# Designing an antibody against a DUF2914 domain

A tryptophan, with its broad aromatic ring, sits between two lysines on a strand of our target, a DUF2914 domain-containing protein from the candidate phyla of Bacteria. The binder is an antibody Fv, made of heavy-chain and light-chain variable domains.

Target sequence: MPAEKINEKIKAGVVFGAAGPVPRWFTWRKKKILVTSVNYKWKSTDGKAVLLHFAVSADSGNYEISFNRDSMEWKLLKSEIL

Starting design: VH: EVQLVESGGGLVQPGGSLRLSCAASGFTFSLGYMHWVRQAPGKGLEWVARIYIDGGSTRYADSVKGRFTISADTSKNTAYLQMNSLRAEDTAVYYCSRGISIFQGPLAVWGQGTLVTVSS VL: DIQMTQSPSSLSASVGDRVTITCRASQDVYNNLAWYQQKPGKAPKLLIYSASTLQSGVPSRFSGSRSGTDFTLTISSLQPEDFATYYCQQYYDELLTFGQGTKVEIK

Structure prediction before any mutation:
């Protein structure tokens, strides 16, 4: 169904593995969203900052969240609610 | 069905300009990423540019940065590639492409391509 | 930029042969690696994504594998319709890059 641009700061629960951070859950608008799978990740650059993007699935739909490696900030960028 | 159709190719002199169009149908155009990929005659594939449609974020290959501008018009379900200061090495078939989801991913959908020839 | 080095640049094979094409990334791209098939005058066609997942409608004789930054496309038994040029492509970095291509020709 419809995708939505969001671009909001979030809190994320993260496990750090050999390949870097693996998001396990995040909170958004007072809701805890459990990540059921990390489908893939990719890298972008904003100025000199490196961003890691994660395409994740949850019961409620699909989400793109990002991690800024300089500020250590997580954001929810967009959703595709099911 | 998901479709992309390019148009706007043609013959242009060095230093000239062209605008390519990529008309989309069969999927949600308002979010996601659109790409341009080109292929010079007898050569391999070269990624040119992409746009995150609703956010307006753009990225370019170094070979075209400053000369090409990618844009989108969601009301027309169309992406564009404005090509300025064209050079002979820009001669290629230009494809537009995207994945099947709103996230960046592999290039699952391709148009038929439009030929741009830059020659004196 | 992440450079993708593909080998061989061309090969000749007979129908029924096992064909192997390799692609090496200059840095880790994880499983963000796709393989495309292109026939003359046609747009590329996605064969494999996520290093080893077959795109819908692609015959099972195609397979992909990964070992670190080395990726392999295998055609287990080459068919007449498989003579084409094959490209790998990373989509981990937002600046997408393709390998140089491998032309598979009839022997």
């Amino acid at each position: 169904m419809p995708a939505e641009k969001i671009n909001e700061k979030i809190k994320a629960g993260v496990v750090f593995g050999a390949a870097g951070p693996v998001p396990r859950w995040f909170t958004w608008r007072k809701k805890k969203i459990l990540v059921t799978s990390v489908n893939y990740k990719w890298k972008s650059t904003d100025g000199k900052a490196v961003l890691l993007h994660f395409a994740v699935s949850a019961d409620s739909g699909n989400y793109e969240i990002s991690f800024n490696r300089d500020s250590m900030e997580w954001k929810l960028l967009k959703s595709e609610i099911l | 069905e998901v479709q992309l159709v390019e148009s706007g190719g043609g013959l242009v002199q060095p230093g000239g300009s062209l605008r390519l169009s990529c008309a989309a149908s069969g999927f949600t155009f308002s979010l996601g990423y659109m790409h341009w990929v080109r292929q010079a005659p007898g050569k391999g594939l070269e990624w040119v540019a992409r746009i995150y449609i609703d956010g307006g974020s753009t990225r370019y290959a170094d070979s075209v940065k400053g000369r090409f501008t990618i844009s989108a018009d969601t009301s027309k379900n169309t992406a564009y590639l404005q090509m300025n200061s064209l050079r002979a090495e820009d001669t290629a078939v230009y494809y537009c492409s995207r994945g099947i989801s709103i996230f960046q991913g592999p290039l699952a959908v391709w148009g038929q391509g439009t030929l741009v020839t830059v020659s004196s | 930029d992440i450079q993708m080095t593909q080998s061989p640049s061309s090969l000749s094979a007979s129908v029924g042969d096992r064909v192997t094409i390799t692609c090496r990334a200059s840095q880790d791209v994880y499983n963000n690696l796709a393989w495309y098939q292109q026939k003359p005058g046609k747009a590329p066609k996605l064969l494999i994504y996520s290093a080893s997942t077959l795109q819908s409608g692609v015959p099972s004789r195609f397979s992909g594998s990964r070992s670190g930054t080395d990726f392999t496309l295998t055609i287990s038994s080459l068919q007449p319709e498989d003579f084409a040029t094959y490209y790998c492509q990373q989509y981990y970095d937002e600046l997408l890059t393709f390998g140089q291509g491998t032309k598979v020709e009839i022997k």

Nothing here is measured in a lab: every structure is computed, and every outcome is a prediction drawn from the modelled interface. Residues are numbered sequentially along each chain, without an antibody numbering scheme. Each design modifies the current lead, which at first is the starting design.

## Light-chain Y91G and Y92W

In CDR-L3, Tyr91 grazes target Trp42, while Tyr92 lies along target Lys41, Trp42 and Lys43, with a backbone hydrogen bond to Lys43. Would Y91G and Y92W hurt binding?

Result: No, they should help, and this design becomes the lead. Trp92 keeps the tyrosine's contacts and also reaches target Leu52, while Gly91 only brushes the target. The larger ring plausibly covers more nonpolar surface, though the two substitutions share the credit.

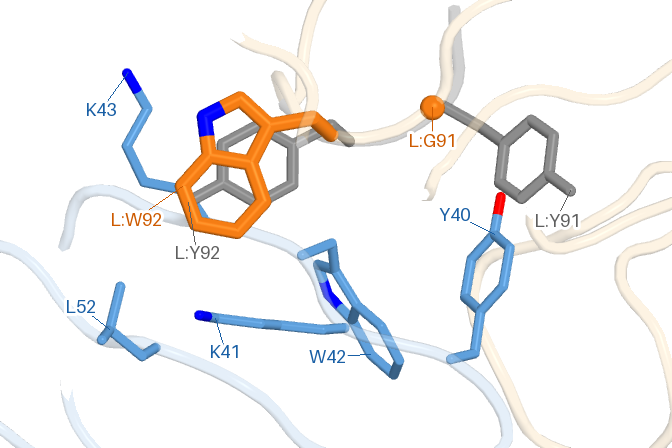
Light-chain Y92W and Y91G near target Tyr40 to Lys43 and Leu52, with old side chains gray, new ones orange and target residues blue. Only one of the repeated predictions is pictured each time, with dashes for its possible hydrogen bonds; some don't hold up in repeat predictions, and the text doesn't count them.

## Heavy-chain Y33F and D54T

Tyr33 in CDR-H1 lightly touches target Trp42, Glu64 and Lys78. Asp54 in CDR-H2 forms a salt bridge with target Lys5. Would the variant with Y33F and D54T bind less well than the current lead?

Result: Yes, it is predicted to bind far less well. Thr54 still meets Lys5 but has no charge to pair with it, and Phe33 brushes only Lys78. Losing an acid and a hydroxyl probably suits this charged patch poorly.

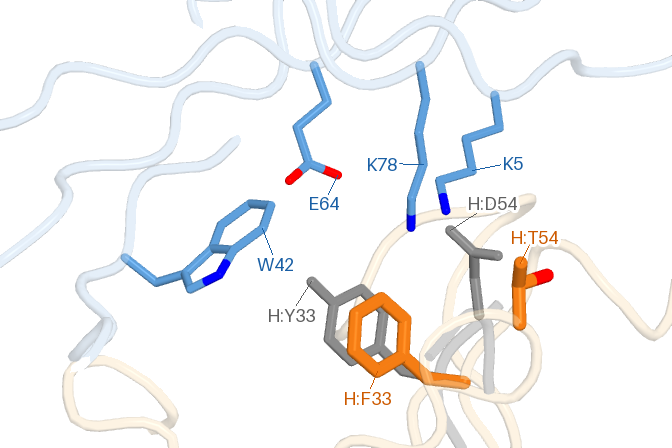
Heavy-chain D54T and Y33F with target Lys5, Trp42, Glu64 and Lys78.

## Heavy-chain T28M and light-chain W92T

Heavy-chain Thr28 rests against target Ala3, and light-chain Trp92 covers target Lys41 to Lys43 and Leu52. Should we consider T28M with W92T a downgrade?

Result: Yes, a large predicted downgrade. The complex cannot be placed reliably, so there are no new contacts to read. Threonine is much too small to cover what tryptophan does, which makes W92T the likelier cause.

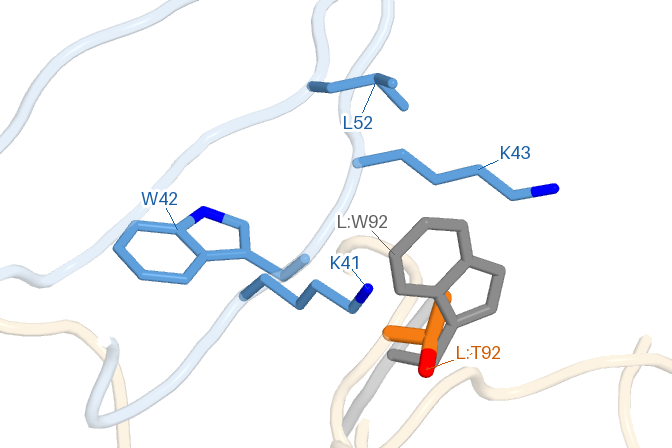
Light-chain W92T with target Lys41, Trp42, Lys43 and Leu52.

## Heavy-chain T28A and I102Q

Thr28 touches target Ala3. Ile102 in CDR-H3 lies against target Ala3 and Lys78, and its backbone hydrogen-bonds to Lys78. Do T28A and I102Q give a stronger or weaker binder?

Result: Weaker, by prediction. Ala28 makes no lasting contact. Gln102 retains Ala3 and the hydrogen bond but stops packing against Lys78. A lysine's long hydrocarbon stem may prefer a nonpolar neighbor.

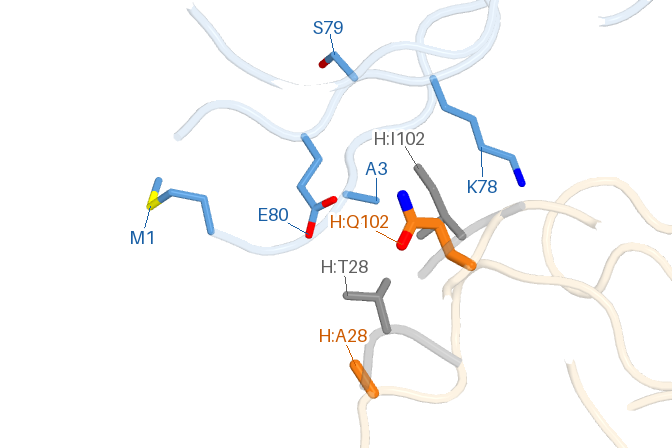
Heavy-chain I102Q and T28A with target Met1, Ala3 and Lys78 to Glu80.

## Heavy-chain L31F and F103M

Leu31 in CDR-H1 contacts target Ala3 and Glu4, with a backbone hydrogen bond to Lys78. Phe103 in CDR-H3 sits among target Trp42, Ala55, Asn62, Tyr63 and Glu64. Do L31F and F103M make this a weaker binder?

Result: Yes, much weaker in the model. Phe31 touches target Ala3 and Glu80, and Met103 moves to Asn39 and Tyr40. The backbones of heavy-chain residues 31 and 102 both release target Lys78, so a loosened hold there may explain the drop.

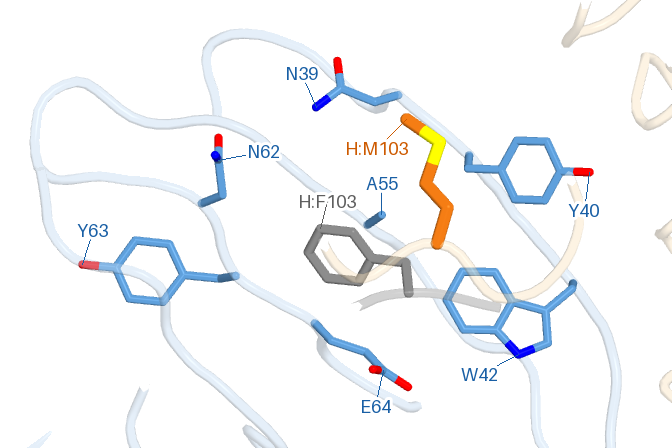
Heavy-chain F103M with target Asn39, Tyr40, Trp42, Ala55 and Asn62 to Glu64.

## Light-chain Y30F and E94D

Tyr30 in CDR-L1 leans on target Ala19. Glu94 in CDR-L3 touches target Ser44 and hydrogen-bonds to the Thr45 backbone. Would Y30F and E94D hurt how the antibody holds on?

Result: No, they are predicted to help, and both carry forward. Phe30 stays on Ala19, while the shorter Asp94 only skims target Trp42 to Ser44. These contacts do not explain the gain.

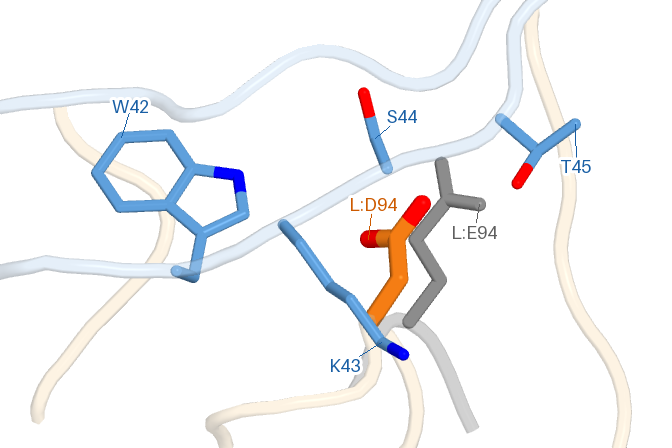
Light-chain E94D with target Trp42 to Thr45.

## Heavy-chain L31D and S101T

Leu31 now spans target Ala3 to Lys5 and retains its backbone bond to Lys78. Ser101 in CDR-H3 hydrogen-bonds to target Glu80. Would L31D and S101T leave the antibody binding less well?

Result: Yes, far less well, the model suggests. Asp31 keeps only Ala3, and Thr101 has no stable partner. An acid probably replaces leucine's nonpolar surface badly, especially near target Glu4, but the lost Glu80 bond could matter too.

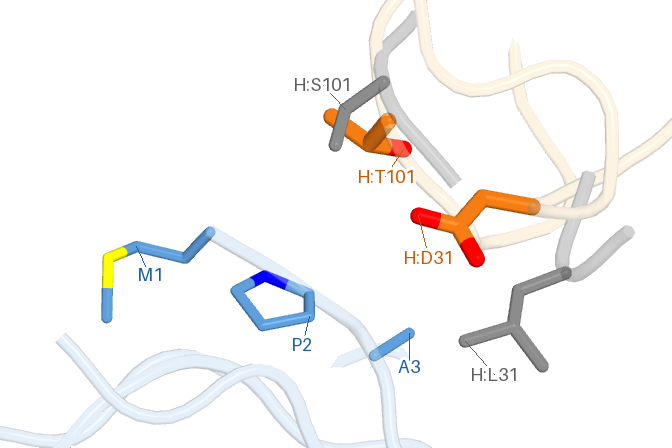
Heavy-chain L31D and S101T with target Met1 to Ala3, the old binder overlaid on the new pose.

## Heavy-chain G55S and light-chain G91N

Heavy-chain Gly55 in CDR-H2 has no consistent target contact, and light-chain Gly91 just brushes target Tyr40 and Trp42. Is G55S with G91N a downgrade?

Result: No, a predicted upgrade, and the new lead. Asn91 hydrogen-bonds to target Tyr40, a likely benefit of adding an amide, while Ser55 remains unengaged. Heavy-chain Asp54 also switches its salt bridge from target Lys5 to Lys78, so the gain may have several sources.

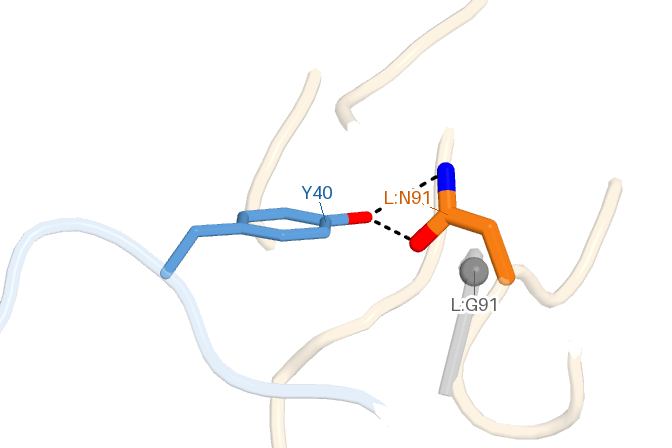
Light-chain G91N with target Tyr40.

## Heavy-chain D54E and Q104V

Asp54 pairs with target Lys78 and makes a backbone hydrogen bond to Lys5. Gln104 in CDR-H3 lies against target Trp42. Is the variant with D54E and Q104V stronger or weaker?

Result: Neither; it is predicted to be about on par, and the lead stands. Glu54 preserves both interactions and nestles against both lysines, while Val104 shifts to target Tyr40. Charge seems to matter more than length at position 54.

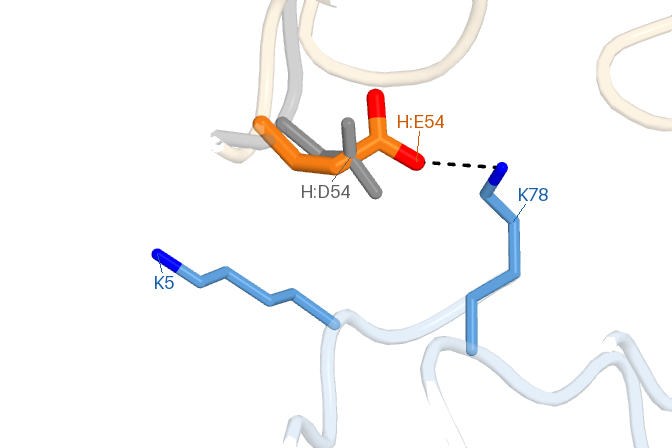
Heavy-chain D54E with target Lys5 and Lys78.

## Heavy-chain F103L and light-chain D93S

Heavy-chain Phe103 contacts target Ala55, Asn62 to Glu64 and Lys78. Light-chain Asp93 in CDR-L3 sits against target Lys43. Do F103L and D93S weaken binding?

Result: Yes, predicted binding is much weaker. Leu103 moves to target Tyr40, heavy-chain Ile102 loses its hydrogen bond to target Lys78, and Ser93 hardly reaches Lys43. Both the rearranged loop and the missing negative charge beside Lys43 could contribute.

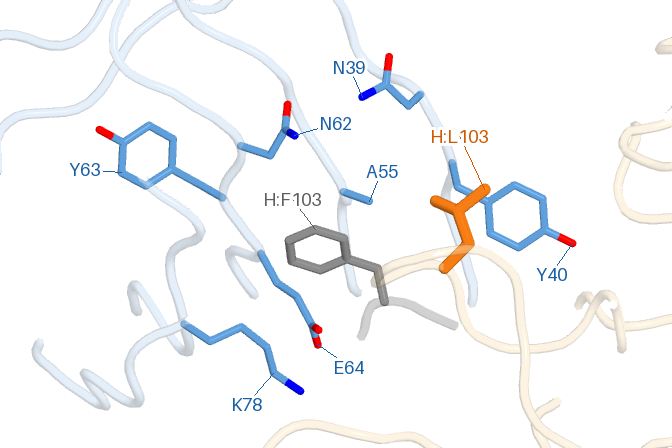
Heavy-chain F103L with target Asn39, Tyr40, Ala55, Asn62 to Glu64 and Lys78.

## Heavy-chain R50K and R59K

In CDR-H2, Arg50 hydrogen-bonds to the backbone of target Thr45, and Arg59 rests against that same residue. Would R50K and R59K hurt binding?

Result: Yes, they are predicted to hurt. Lys59 takes over the backbone bond, but Lys50 loses regular contact. Since charge is conserved, arginine's reach and broad hydrogen-bonding group may be what counts.

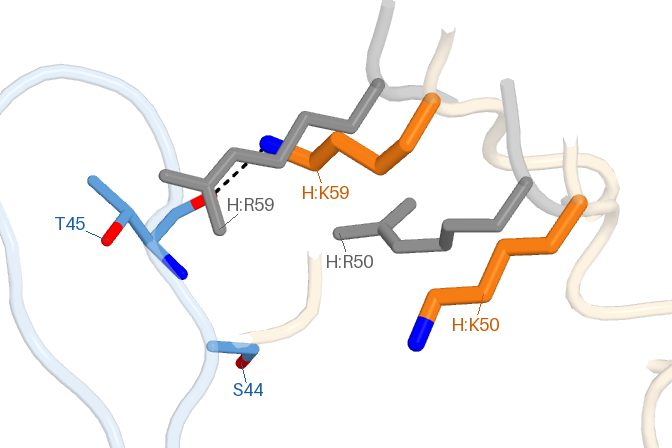
Heavy-chain R59K and R50K with target Ser44 and Thr45.

## Light-chain F30Y and D93Y

Phe30 touches target Ala19 and Lys41, and Asp93 lies beside target Lys43. Would the variant with F30Y and D93Y bind less well?

Result: Yes, it is expected to bind far less well. Tyr30 keeps only Ala19, and Tyr93 meets Lys43 without an opposing charge. Earlier leads tolerate Tyr30, so suspicion falls mainly on losing Asp93.

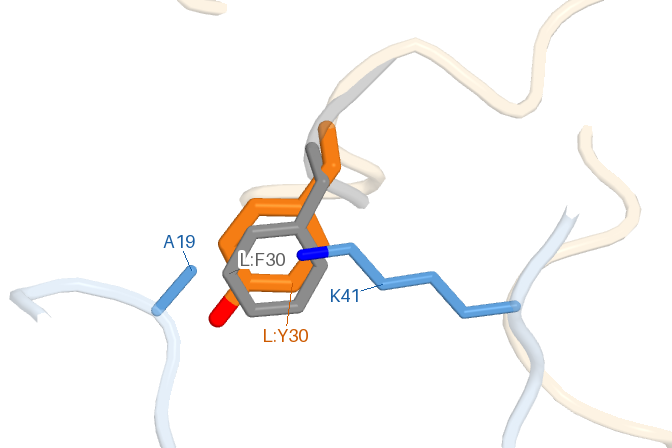
Light-chain F30Y with target Ala19 and Lys41.

## Heavy-chain S57P and light-chain N32K

Heavy-chain Ser57 in CDR-H2 grazes target Asp46. Light-chain Asn32 in CDR-L1 hydrogen-bonds to the backbone of target Lys41. Should S57P with N32K count as a downgrade?

Result: Yes, a predicted downgrade, and the antibody shifts on the target. Pro57 meets target Ser44, while Lys32 touches Asn39 and bonds to the Val38 backbone. Heavy-chain Ile102 lets go of target Lys78. Lysine may be too long to reproduce asparagine's bond, though proline could also disturb its loop.

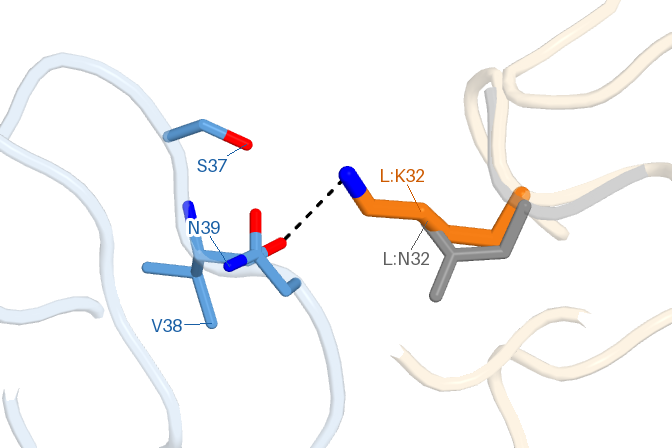
Light-chain N32K with target Ser37 to Asn39, the old binder overlaid on the new pose.

## Heavy-chain L31A and Q104R

Leu31 covers target Ala3 to Lys5, with its backbone bonded to Lys78, and Gln104 touches target Trp42. Do L31A and Q104R give a stronger or weaker binder?

Result: Weaker, as modelled. Arg104 reaches target Tyr40 as well as Trp42. Ala31 retains the backbone bond but loses leucine's packing, suggesting that this position needs a larger side chain.

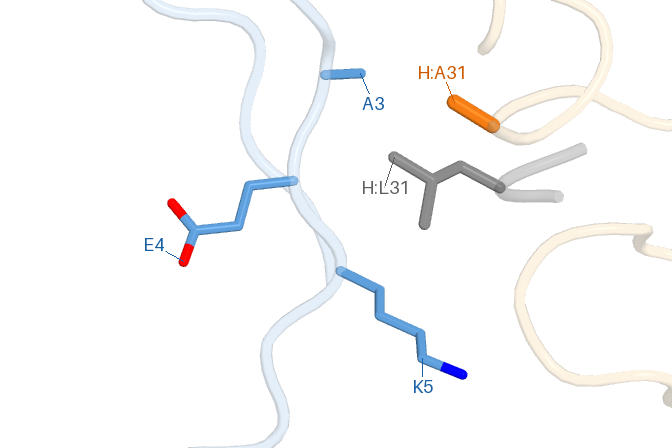
Heavy-chain L31A with target Ala3, Glu4 and Lys5.

## Heavy-chain I102F and F103L

Ile102 contacts target Lys78 and Glu80, with a backbone hydrogen bond to Lys78. Phe103 lies against target Ala55, Asn62 to Glu64 and Lys78. Do I102F and F103L make a weaker binder?

Result: No, a stronger one by prediction, and it takes the lead. Phe102 gives up the hydrogen bond but covers target Ala3 and Lys78, while Leu103 settles on Tyr40 and Trp42. F103L fares badly alongside light-chain D93S, so context matters: Phe102 may make up for the departed ring, or keeping Asp93 may be decisive.

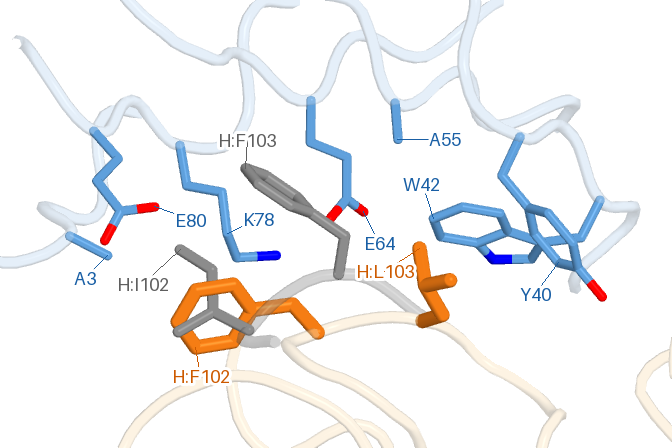
Heavy-chain F103L and I102F with target Ala3, Tyr40, Trp42, Ala55, Glu64, Lys78 and Glu80.

## What this target wants from a binder

The best design carries heavy-chain G55S, I102F and F103L with light-chain Y30F, Y91N, Y92W and E94D. It is predicted to bind far better than the start, and its interface is modelled with confidence.

Final design: VH: EVQLVESGGGLVQPGGSLRLSCAASGFTFSLGYMHWVRQAPGKGLEWVARIYIDSGSTRYADSVKGRFTISADTSKNTAYLQMNSLRAEDTAVYYCSRGISFLQGPLAVWGQGTLVTVSS VL: DIQMTQSPSSLSASVGDRVTITCRASQDVFNNLAWYQQKPGKAPKLLIYSASTLQSGVPSRFSGSRSGTDFTLTISSLQPEDFATYYCQQNWDDLLTFGQGTKVEIK

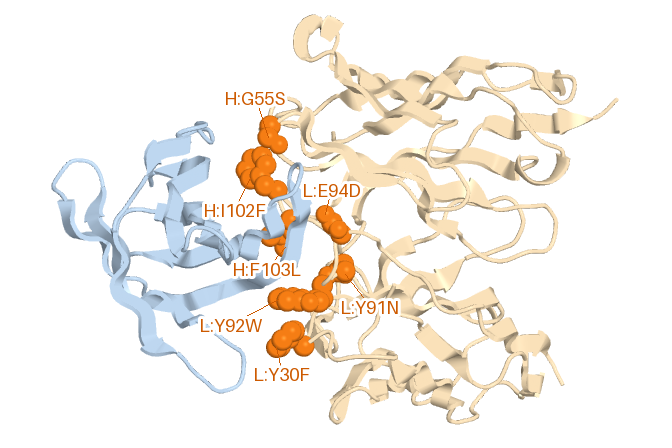
The final complex, with the target pale blue, the binder pale orange and side chains that differ from the start as orange spheres.

Because substitutions come in pairs, preferences at single positions are inferences. Along the target strand from Tyr40 to Thr45, the predictions favor nonpolar cover combined with hydrogen bonds. Light-chain Trp92 supplies a large ring and a backbone pairing with target Lys43, while light-chain Phe30 and heavy-chain Leu103 add packing. Light-chain Asn32 and Asn91 offer short amides to the target's Lys41 backbone and Tyr40. Heavy-chain Tyr33 and Arg50 provide hydrogen bonds around target Ser44.

Near the target's lysines, the predictions favor acids: light-chain Asp93 for Lys43, and aspartate or glutamate at heavy-chain 54 for Lys78 or Lys5. They also favor sizeable nonpolar side chains, heavy-chain Leu31 and Phe102, against target Ala3 and Lys78.

The predictions argue against removing those acids, shrinking light-chain Trp92, replacing heavy-chain Leu31, putting glutamine at heavy-chain 102, lengthening light-chain Asn32 to lysine, or exchanging the CDR-H2 arginines for lysines. Heavy-chain positions 102 and 103 are best judged together.